Designing a minibinder against a Caudoviricetes tail accessory factor

The target is a tail accessory factor from Caudoviricetes.

Target sequence: MATLQKIVFVNFGLRKAGFSDDTMLSPPTPQQIQDALEDLDLYMREFHNDVKETPYIFAADLDAIDGSDDSGLDEKYLTAIGYQLAIRIIDDAQRDVPNGIAARAGRAMRALKTALWEPTDLKRRNDMPTGEGNKTWNPAGRFYYDGSDK

Starting binder sequence: KKIIKKLKLKWKKKAKRVRKIFKKEKKKQLKKNKGDKKDYRAWNRRWNKYENKVLKRLKKKMKRKLKQAKKKEKKKKKS

Co-folded model of the target and the binder:
């Protein structure tokens, strides 16, 4: 399985954030690239904590991150992680994240999560006819699903 | 003024998220090494150093953004 260099993720994020050669007078600066590489490593630590462990290869030192370093991730991670990185880059530039970027990031992340979770825990196999497990949810946390304050 | 206040709030939130990430990893490592305190102590020392480095870089990054925001605010007052 072919894995991607970290710079591939960084370039994706920079392009979506509008730091490509067509949207800037010059290409991204070395500082912007280095900042994005650091953000990638930090985001992946957050991803491991909050979502799922991945084969991502963490740098031993933030100063030692190089764009040619192997990320350990293949192409299925690119869109989801790249958009999440773009959101971080836009936020750092003190810009509002465009709704289109946020929507694509959410869609890509949902697709990645679905691909990462095993079928034995699948909703498709548990095609129960009725309100299965509604009673197993925390009333305060899960009850907020309809978007109302109640 | 408002932009500067917003930026400081963003920095605080980012720093809080970083500390949460590192705290959660500490809990996982502690569970793994509950019978081998020597290895945990060595790991914890390196992890704390790494966390401090991340927080320092985050602070440096926000300092640059604050400087940029202050320049924008100064320009706005002249108009």
């Amino acid at each position: 399985m072919a894995t991607l260099q970290k710079i591939v993720f960084v370039n994706f994020g920079l392009r979506k954030a509008g730091f490509s050669d067509d949207t800037m007078l010059s290409p991204p600066t070395p500082q912007q690239i280095q900042d994005a590489l650091e953000d990638l490593d930090l985001y992946m630590r957050e991803f491991h904590n909050d979502v799922k462990e991945t084969p991502y290869i963490f740098a031993a030192d933030l100063d030692a991150i190089d764009g040619s370093d192997d990320s350990g991730l293949d192409e299925k991670y690119l869109t989801a992680i790249g958009y999440q990185l773009a959101i971080r880059i836009i936020d750092d530039a003190q810009r509002d994240v465009p709704n289109g970027i946020a929507a694509r990031a959410g869609r890509a992340m949902r697709a990645l999560k679905t691909a990462l979770w095993e079928p034995t825990d699948l909703k498709r196999r548990n095609d129960m006819p009725t309100g299965e497990g509604n009673k197993t949810w925390n009333p305060a946390g899960r009850f907020y699903y309809d978007g109302s304050d109640k | 003024k408002k932009i500067i206040k917003k930026l400081k709030l963003k920095w605080k939130k980012k720093a809080k998220r970083v500390r949460k990430i590192f705290k959660k990893e500490k809990k996982k490592q502690l569970k793994k090494n509950k019978g081998d305190k020597k290895d945990y102590r060595a790991w914890n020392r390196r992890w704390n150093k790494y966390e401090n480095k991340v927080l320092k870089r985050l602070k440096k990054k926000m300092k640059r953004k604050l400087k940029q925001a202050k320049k924008k605010e100064k320009k706005k007052k002249k108009s």

All structures and binding changes described here are computed predictions, not laboratory measurements.

Trial 1 makes the swap K14Q in the binder's first helix, and predicted binding is weaker than for the starting design. The swap trades a positive charge for a neutral amide. Neither version has a reliable placement on the target, so contacts cannot explain the loss.

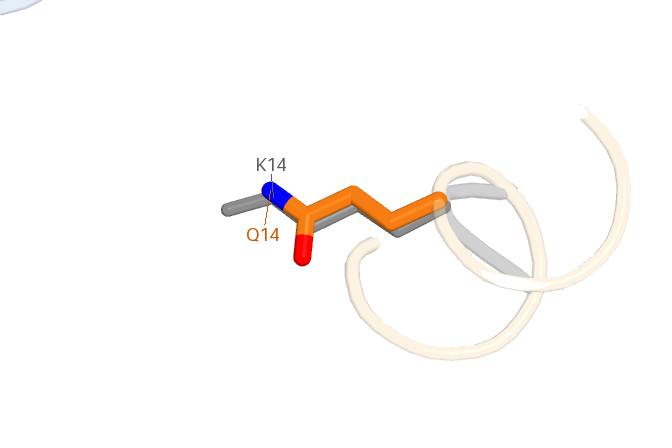
K14Q, with the old binder laid onto the new pose and no target residue near enough to draw; close-ups show the old side chain in gray, the new one in orange and target residues in blue. Here and below, any dashes link polar atoms that lie close in one sampled model; only those that persist from model to model count as bonds in the text.

Trial 2, K14M, also gives a poorer predicted binder than the start, again with an uncertain pose. Both a polar and a hydrophobic replacement fall short, which suggests that the charge of K14 is useful. The lysine stays.

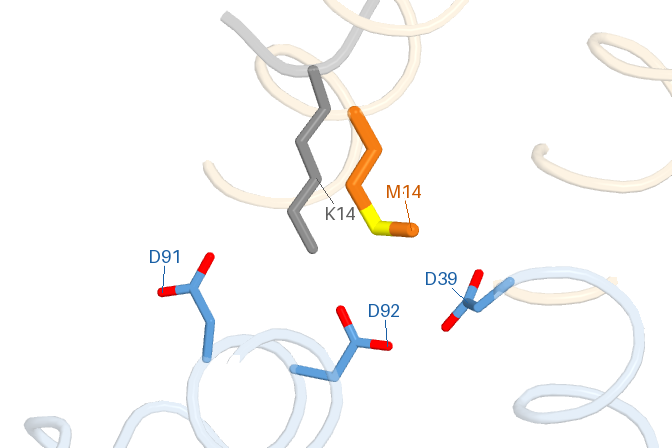
K14M, with target D39, D91 and D92.

Trial 3 puts R57Y in the second helix and leaves predicted binding about the same. The binder now takes a definite pose, with the tyrosine hydrogen bonding to target E38 and resting against E38, L62 and D63. These contacts bring no clear advantage, and the swap is not kept.

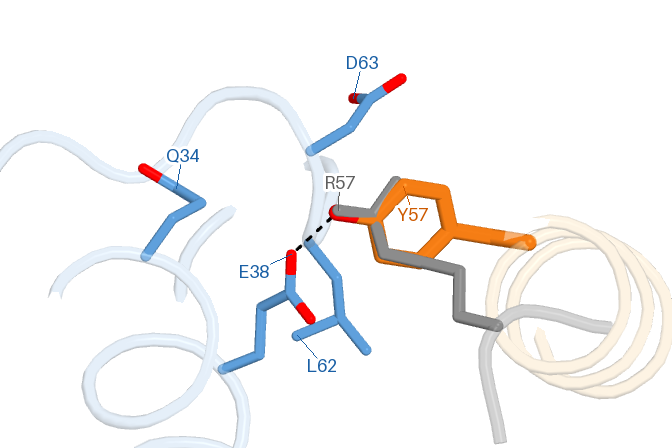
R57Y, with target Q34, E38, L62 and D63.

Trial 4, K24V, comes out level with the start in the prediction. A small branched side chain replaces a lysine in the first helix, but neither design docks clearly enough for contacts to be read. The start remains the best design so far.

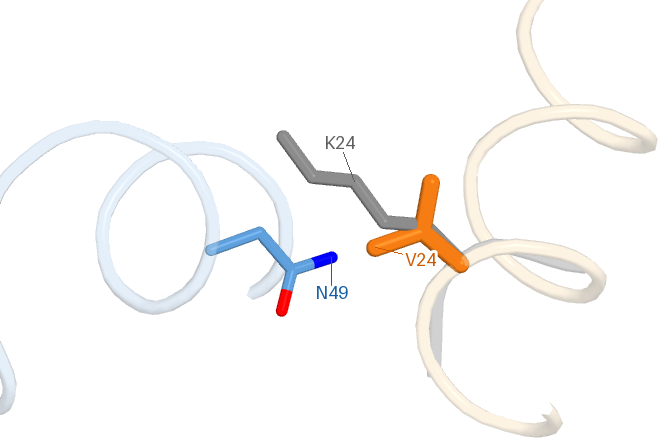
K24V near target N49, with the old binder laid onto the new pose.

In trial 5, V54M is favored by the calculation. The previously uncertain pose becomes well defined, with M54 on the second helix lying against target L42 and L62. Methionine is longer and more flexible than valine and probably reaches this hydrophobic patch more easily. V54M is carried forward.

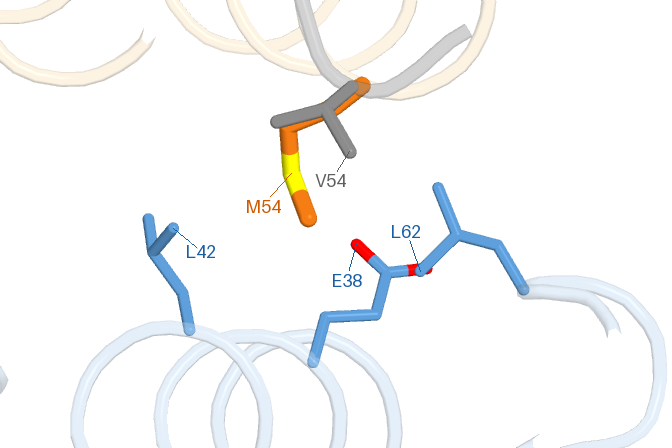
V54M, with target E38, L42 and L62.

Trial 6 combines I21H+K61N+K65H, and predicted binding is far weaker than for the best design so far. Before the swaps, binder I21 sits against target R45 and E46, binder K61 forms salt bridges with target D39 and D92, and binder K65 hydrogen bonds to the backbone of that same D92. Afterward there is no dependable pose. Losing nonpolar packing together with positive charge facing the aspartates could explain this, though the trial cannot separate the swaps. All are dropped.

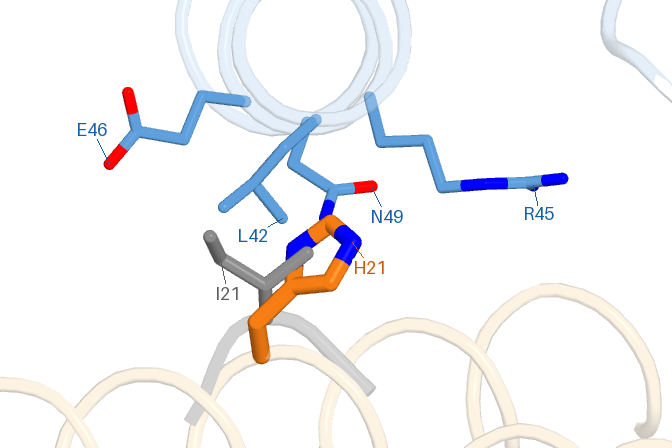
I21H near target L42, R45, E46 and N49, with the variant laid onto the earlier design's pose.

Trial 7, M54L, comes out behind in the prediction. Methionine contacts target L42 and L62, whereas leucine leaves the binder's placement uncertain, as valine does. Being hydrophobic is apparently not enough here, and the patch may need the reach of an unbranched side chain. M54 stays.

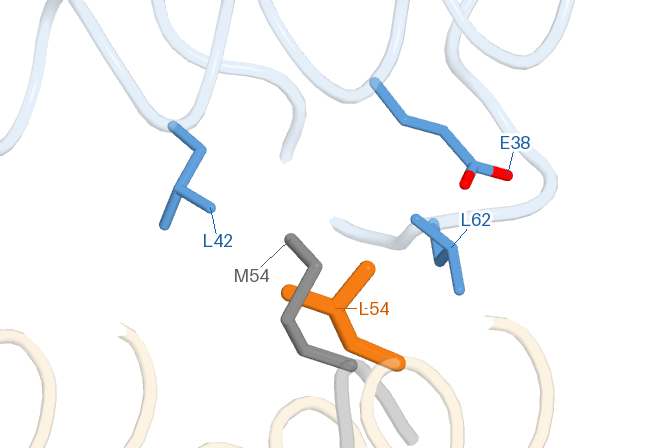
M54L, with target E38, L42 and L62.

With I21R in trial 8, the design is predicted to bind far more weakly. Isoleucine lies against target R45 and E46, while the arginine variant finds no settled pose. Arginine could in principle pair with E46, but it would also bring a long, positive side chain up to target R45. The site seems to prefer compact nonpolar packing, which would fit trial 6 as well. I21 stays.

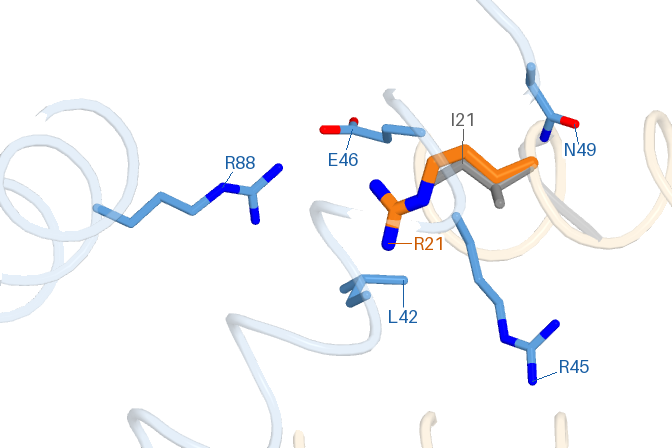
I21R near target L42, R45, E46, N49 and R88, with the variant laid onto the earlier design's pose.

Trial 9, K53Y, is disfavored by the calculation. On the second helix, K53 forms salt bridges with target D61 and D63 and leans on L62 between them. Tyrosine could offer packing but has no positive charge for the aspartates, which may be why the pose becomes unreliable. The lysine is retained.

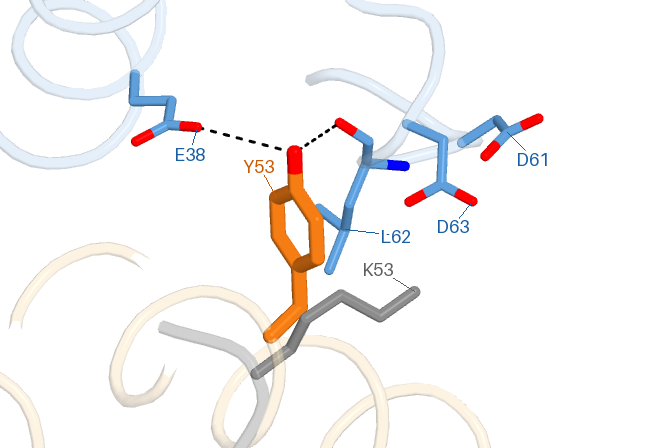
K53Y, with target E38, D61, L62 and D63.

Trial 10 makes the swap K61R, and predicted binding is stronger. The lysine pairs with target D39 and D92. Arginine keeps those salt bridges, extends them to target D35 and E38, and hydrogen bonds to the D35 backbone. Its broad guanidinium group seems well suited to this cluster of carboxylates. Elsewhere, binder R17 and M54 stop packing against target E46 and L42, respectively, and binder K28 loses its salt bridge to target E53. Even so, K61R joins V54M in the best design so far.

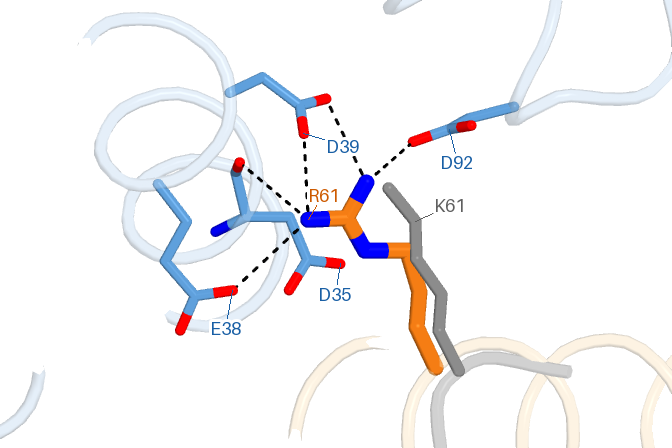
K61R, with target D35, E38, D39 and D92.

Trial 11, K28Q+R57N+R61K, gives a poorer predicted binder. Binder K28 hydrogen bonds to target N49 and the H48 backbone, while Q28 has no lasting contact. Binder N57 still reaches target E38 and D63, but through neutral hydrogen bonds in place of salt bridges. Binder K61 gives up the bridges to target D35 and E38. Undoing trial 10 probably contributes to the loss, while the cost of the other swaps is unknown. None is kept.

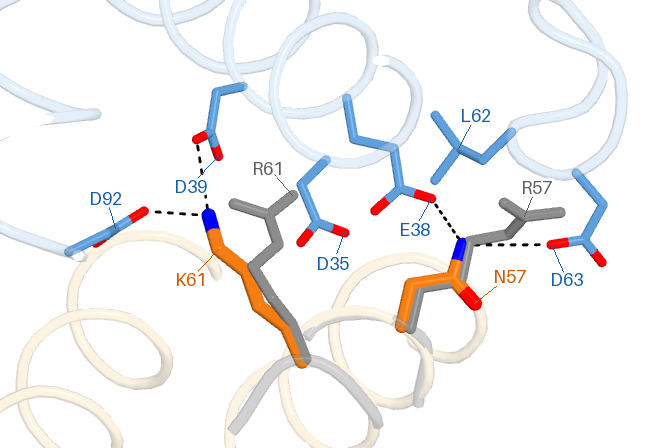
R61K and R57N near target D35, E38, D39, L62, D63 and D92, with the old binder laid onto the new pose.

In trial 12, K65H makes no real difference to predicted binding. Lysine rests against target D92 and histidine only grazes it, while binder M54 picks up contact with target E38. Position 65 appears tolerant, which points toward the other swaps as the source of the loss in trial 6. K65 stays.

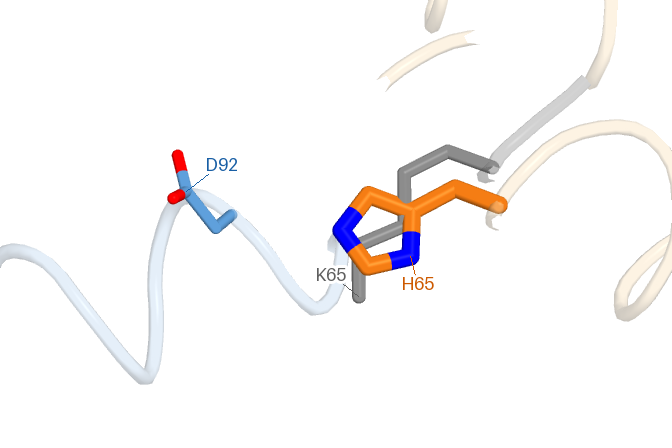
K65H, with target D92.

Trial 13, W47I, comes out ahead in the prediction. The tryptophan on the second helix lies against target R45, which isoleucine hardly reaches. The binder's first helix takes over, with F22 packing against that arginine and E25 forming a salt bridge to it. Binder K28 also moves a hydrogen bond from the side chain of target N49 to its backbone. Removing the bulky ring may let the first helix settle more closely. W47I is carried forward.

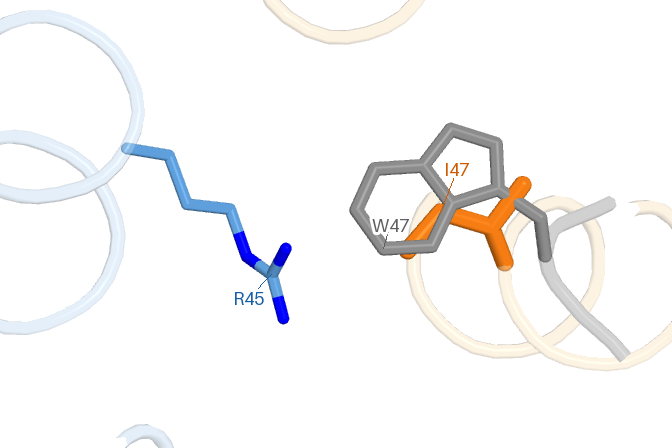
W47I, with target R45.

Trial 14, K37M, leaves predicted binding essentially unchanged. Neither residue at this position in the second helix makes a persistent contact with the target, so the interface has little to gain or lose. The swap is not adopted.

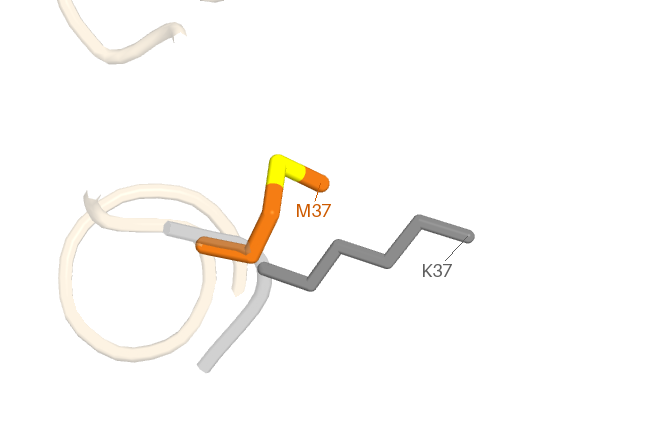
K37M, with no target residue near enough to draw.

In trial 15, K10H is neither favored nor disfavored by the calculation. On the first helix, K10 forms a salt bridge with target D91 and hydrogen bonds to its backbone and to target Q94. Histidine instead lies against target D91, D92 and Q94 and hydrogen bonds to D92. The new contacts seem to offset the lost ones, and K10 stays.

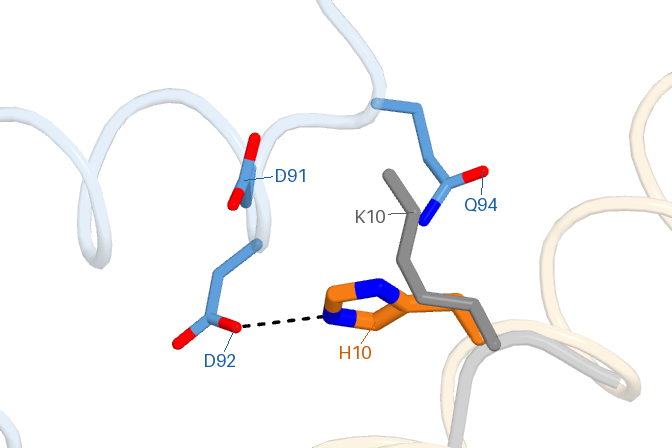
K10H, with target D91, D92 and Q94.

Trial 16 combines K24N+R61Y+R64Y and falls far behind in the prediction. Each swap removes a salt-bridging residue: binder K24 pairs with target D50, binder R61 with the acidic cluster around target D39, and binder R64 with target D35. The variant has no well-defined pose. Neutral side chains probably cannot replace this charge pairing, although no single swap can be blamed. All are discarded.

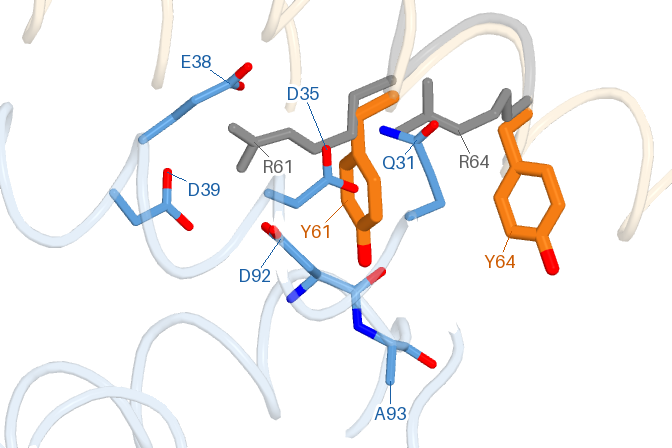
R61Y and R64Y near target Q31, D35, E38, D39, D92 and A93, with the variant laid onto the earlier design's pose.

Trial 17 combines R17H+V18A+Y50V, and the design is predicted to bind more tightly. Binder R17 forms a salt bridge with target E46 but sits near the like charge of target R88; histidine hydrogen bonds to E46 without that repulsion. Binder A18 touches target L42, as valine does. Binder Y50 hydrogen bonds to target D41 and lies against A60, D61 and L62, whereas valine only skims the surface. Nearby, binder K53 gains packing with target D63, and binder R57 loses it with target L62. Less repulsion or less crowding could explain the gain, but the swaps are not tested separately. They are carried forward together.

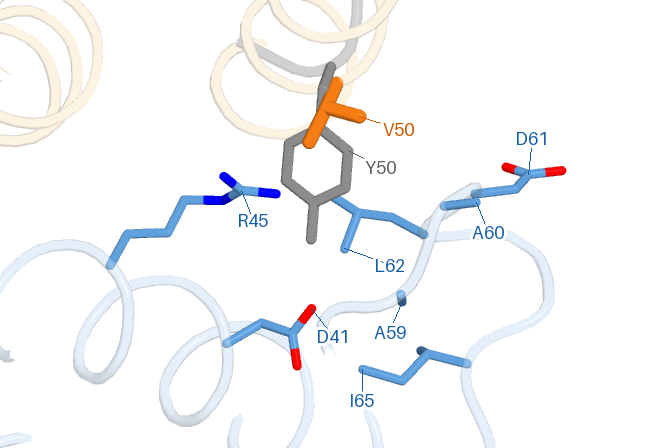
Y50V, with target D41, R45, A59, A60, D61, L62 and I65.

Trial 18 applies K10H to this new best design so far, and predicted binding holds about steady. Histidine preserves the packing against target D91 and Q94, but exchanges the lysine's salt bridge and hydrogen bonds for a hydrogen bond to target D92. Binder K14 gains packing with D92 and loses its own bridge to D91. The trade again looks even, and K10 stays.

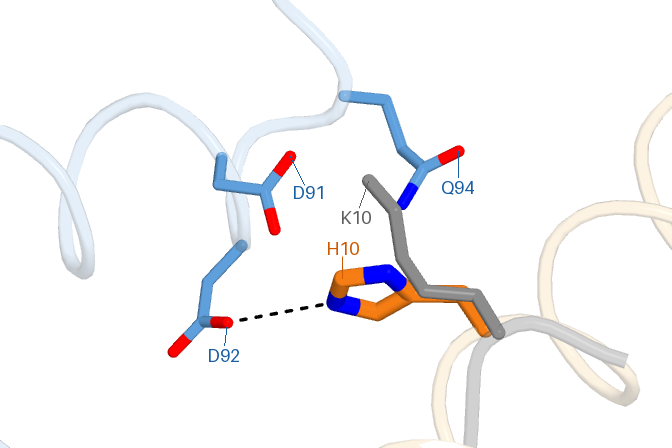
K10H in trial 18, with target D91, D92 and Q94.

Trial 19 makes the swap R45K in the binder's second helix, with no appreciable change in predicted binding. The charge is conserved, and neither side chain engages the target consistently. The swap is not kept.

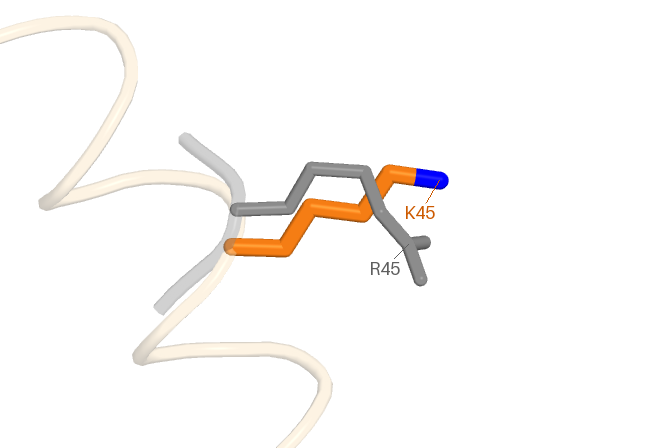
Binder swap R45K, with no target residue near enough to draw.

The best design overall comes from trial 17 and carries R17H+V18A+W47I+Y50V+V54M+K61R. It is a far better predicted binder than the start, with a confidently modelled interface.

Final binder sequence: KKIIKKLKLKWKKKAKHARKIFKKEKKKQLKKNKGDKKDYRAWNRRINKVENKMLKRLKKRMKRKLKQAKKKEKKKKKS

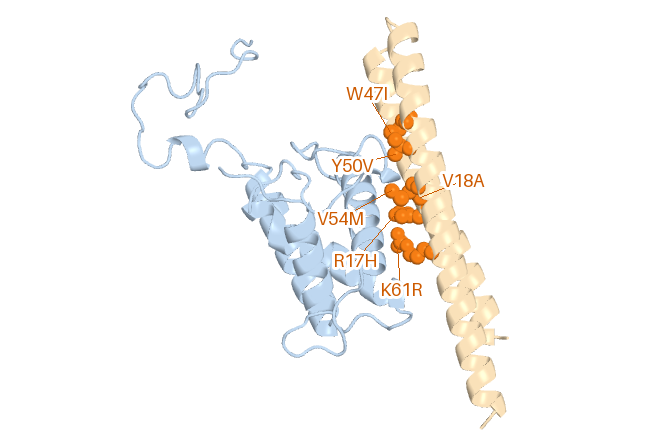
The final complex, with the target in pale blue, the binder in pale orange and side chains that differ from the start as orange spheres.

Against this target, the predictions favor positive side chains spread over an acidic surface, around a small nonpolar center. In that center, binder position 54 does best with methionine against target L42 and L62, and position 21 with isoleucine against target L42, R45 and E46. Position 61 favors arginine over lysine for the target's D35, E38, D39 and D92. Binder K53, R57 and R64 add salt bridges along the second helix. On the first helix, K10 and K14 face target D91 and D92, K24 pairs with target D50, and K32 with target E53, while binder F22 and E25 meet target R45.

The predictions also favor isoleucine over tryptophan at binder position 47 and, as a group, smaller residues at 17, 18 and 50. Histidine at 10 or 65 changes little, as do the swaps tried away from the interface. The choices they disfavor are valine or leucine at 54, arginine at 21, and the neutral replacements tried at 14 and 53. Removing the charge at 61 is probably also best avoided, although it is tested only alongside other swaps.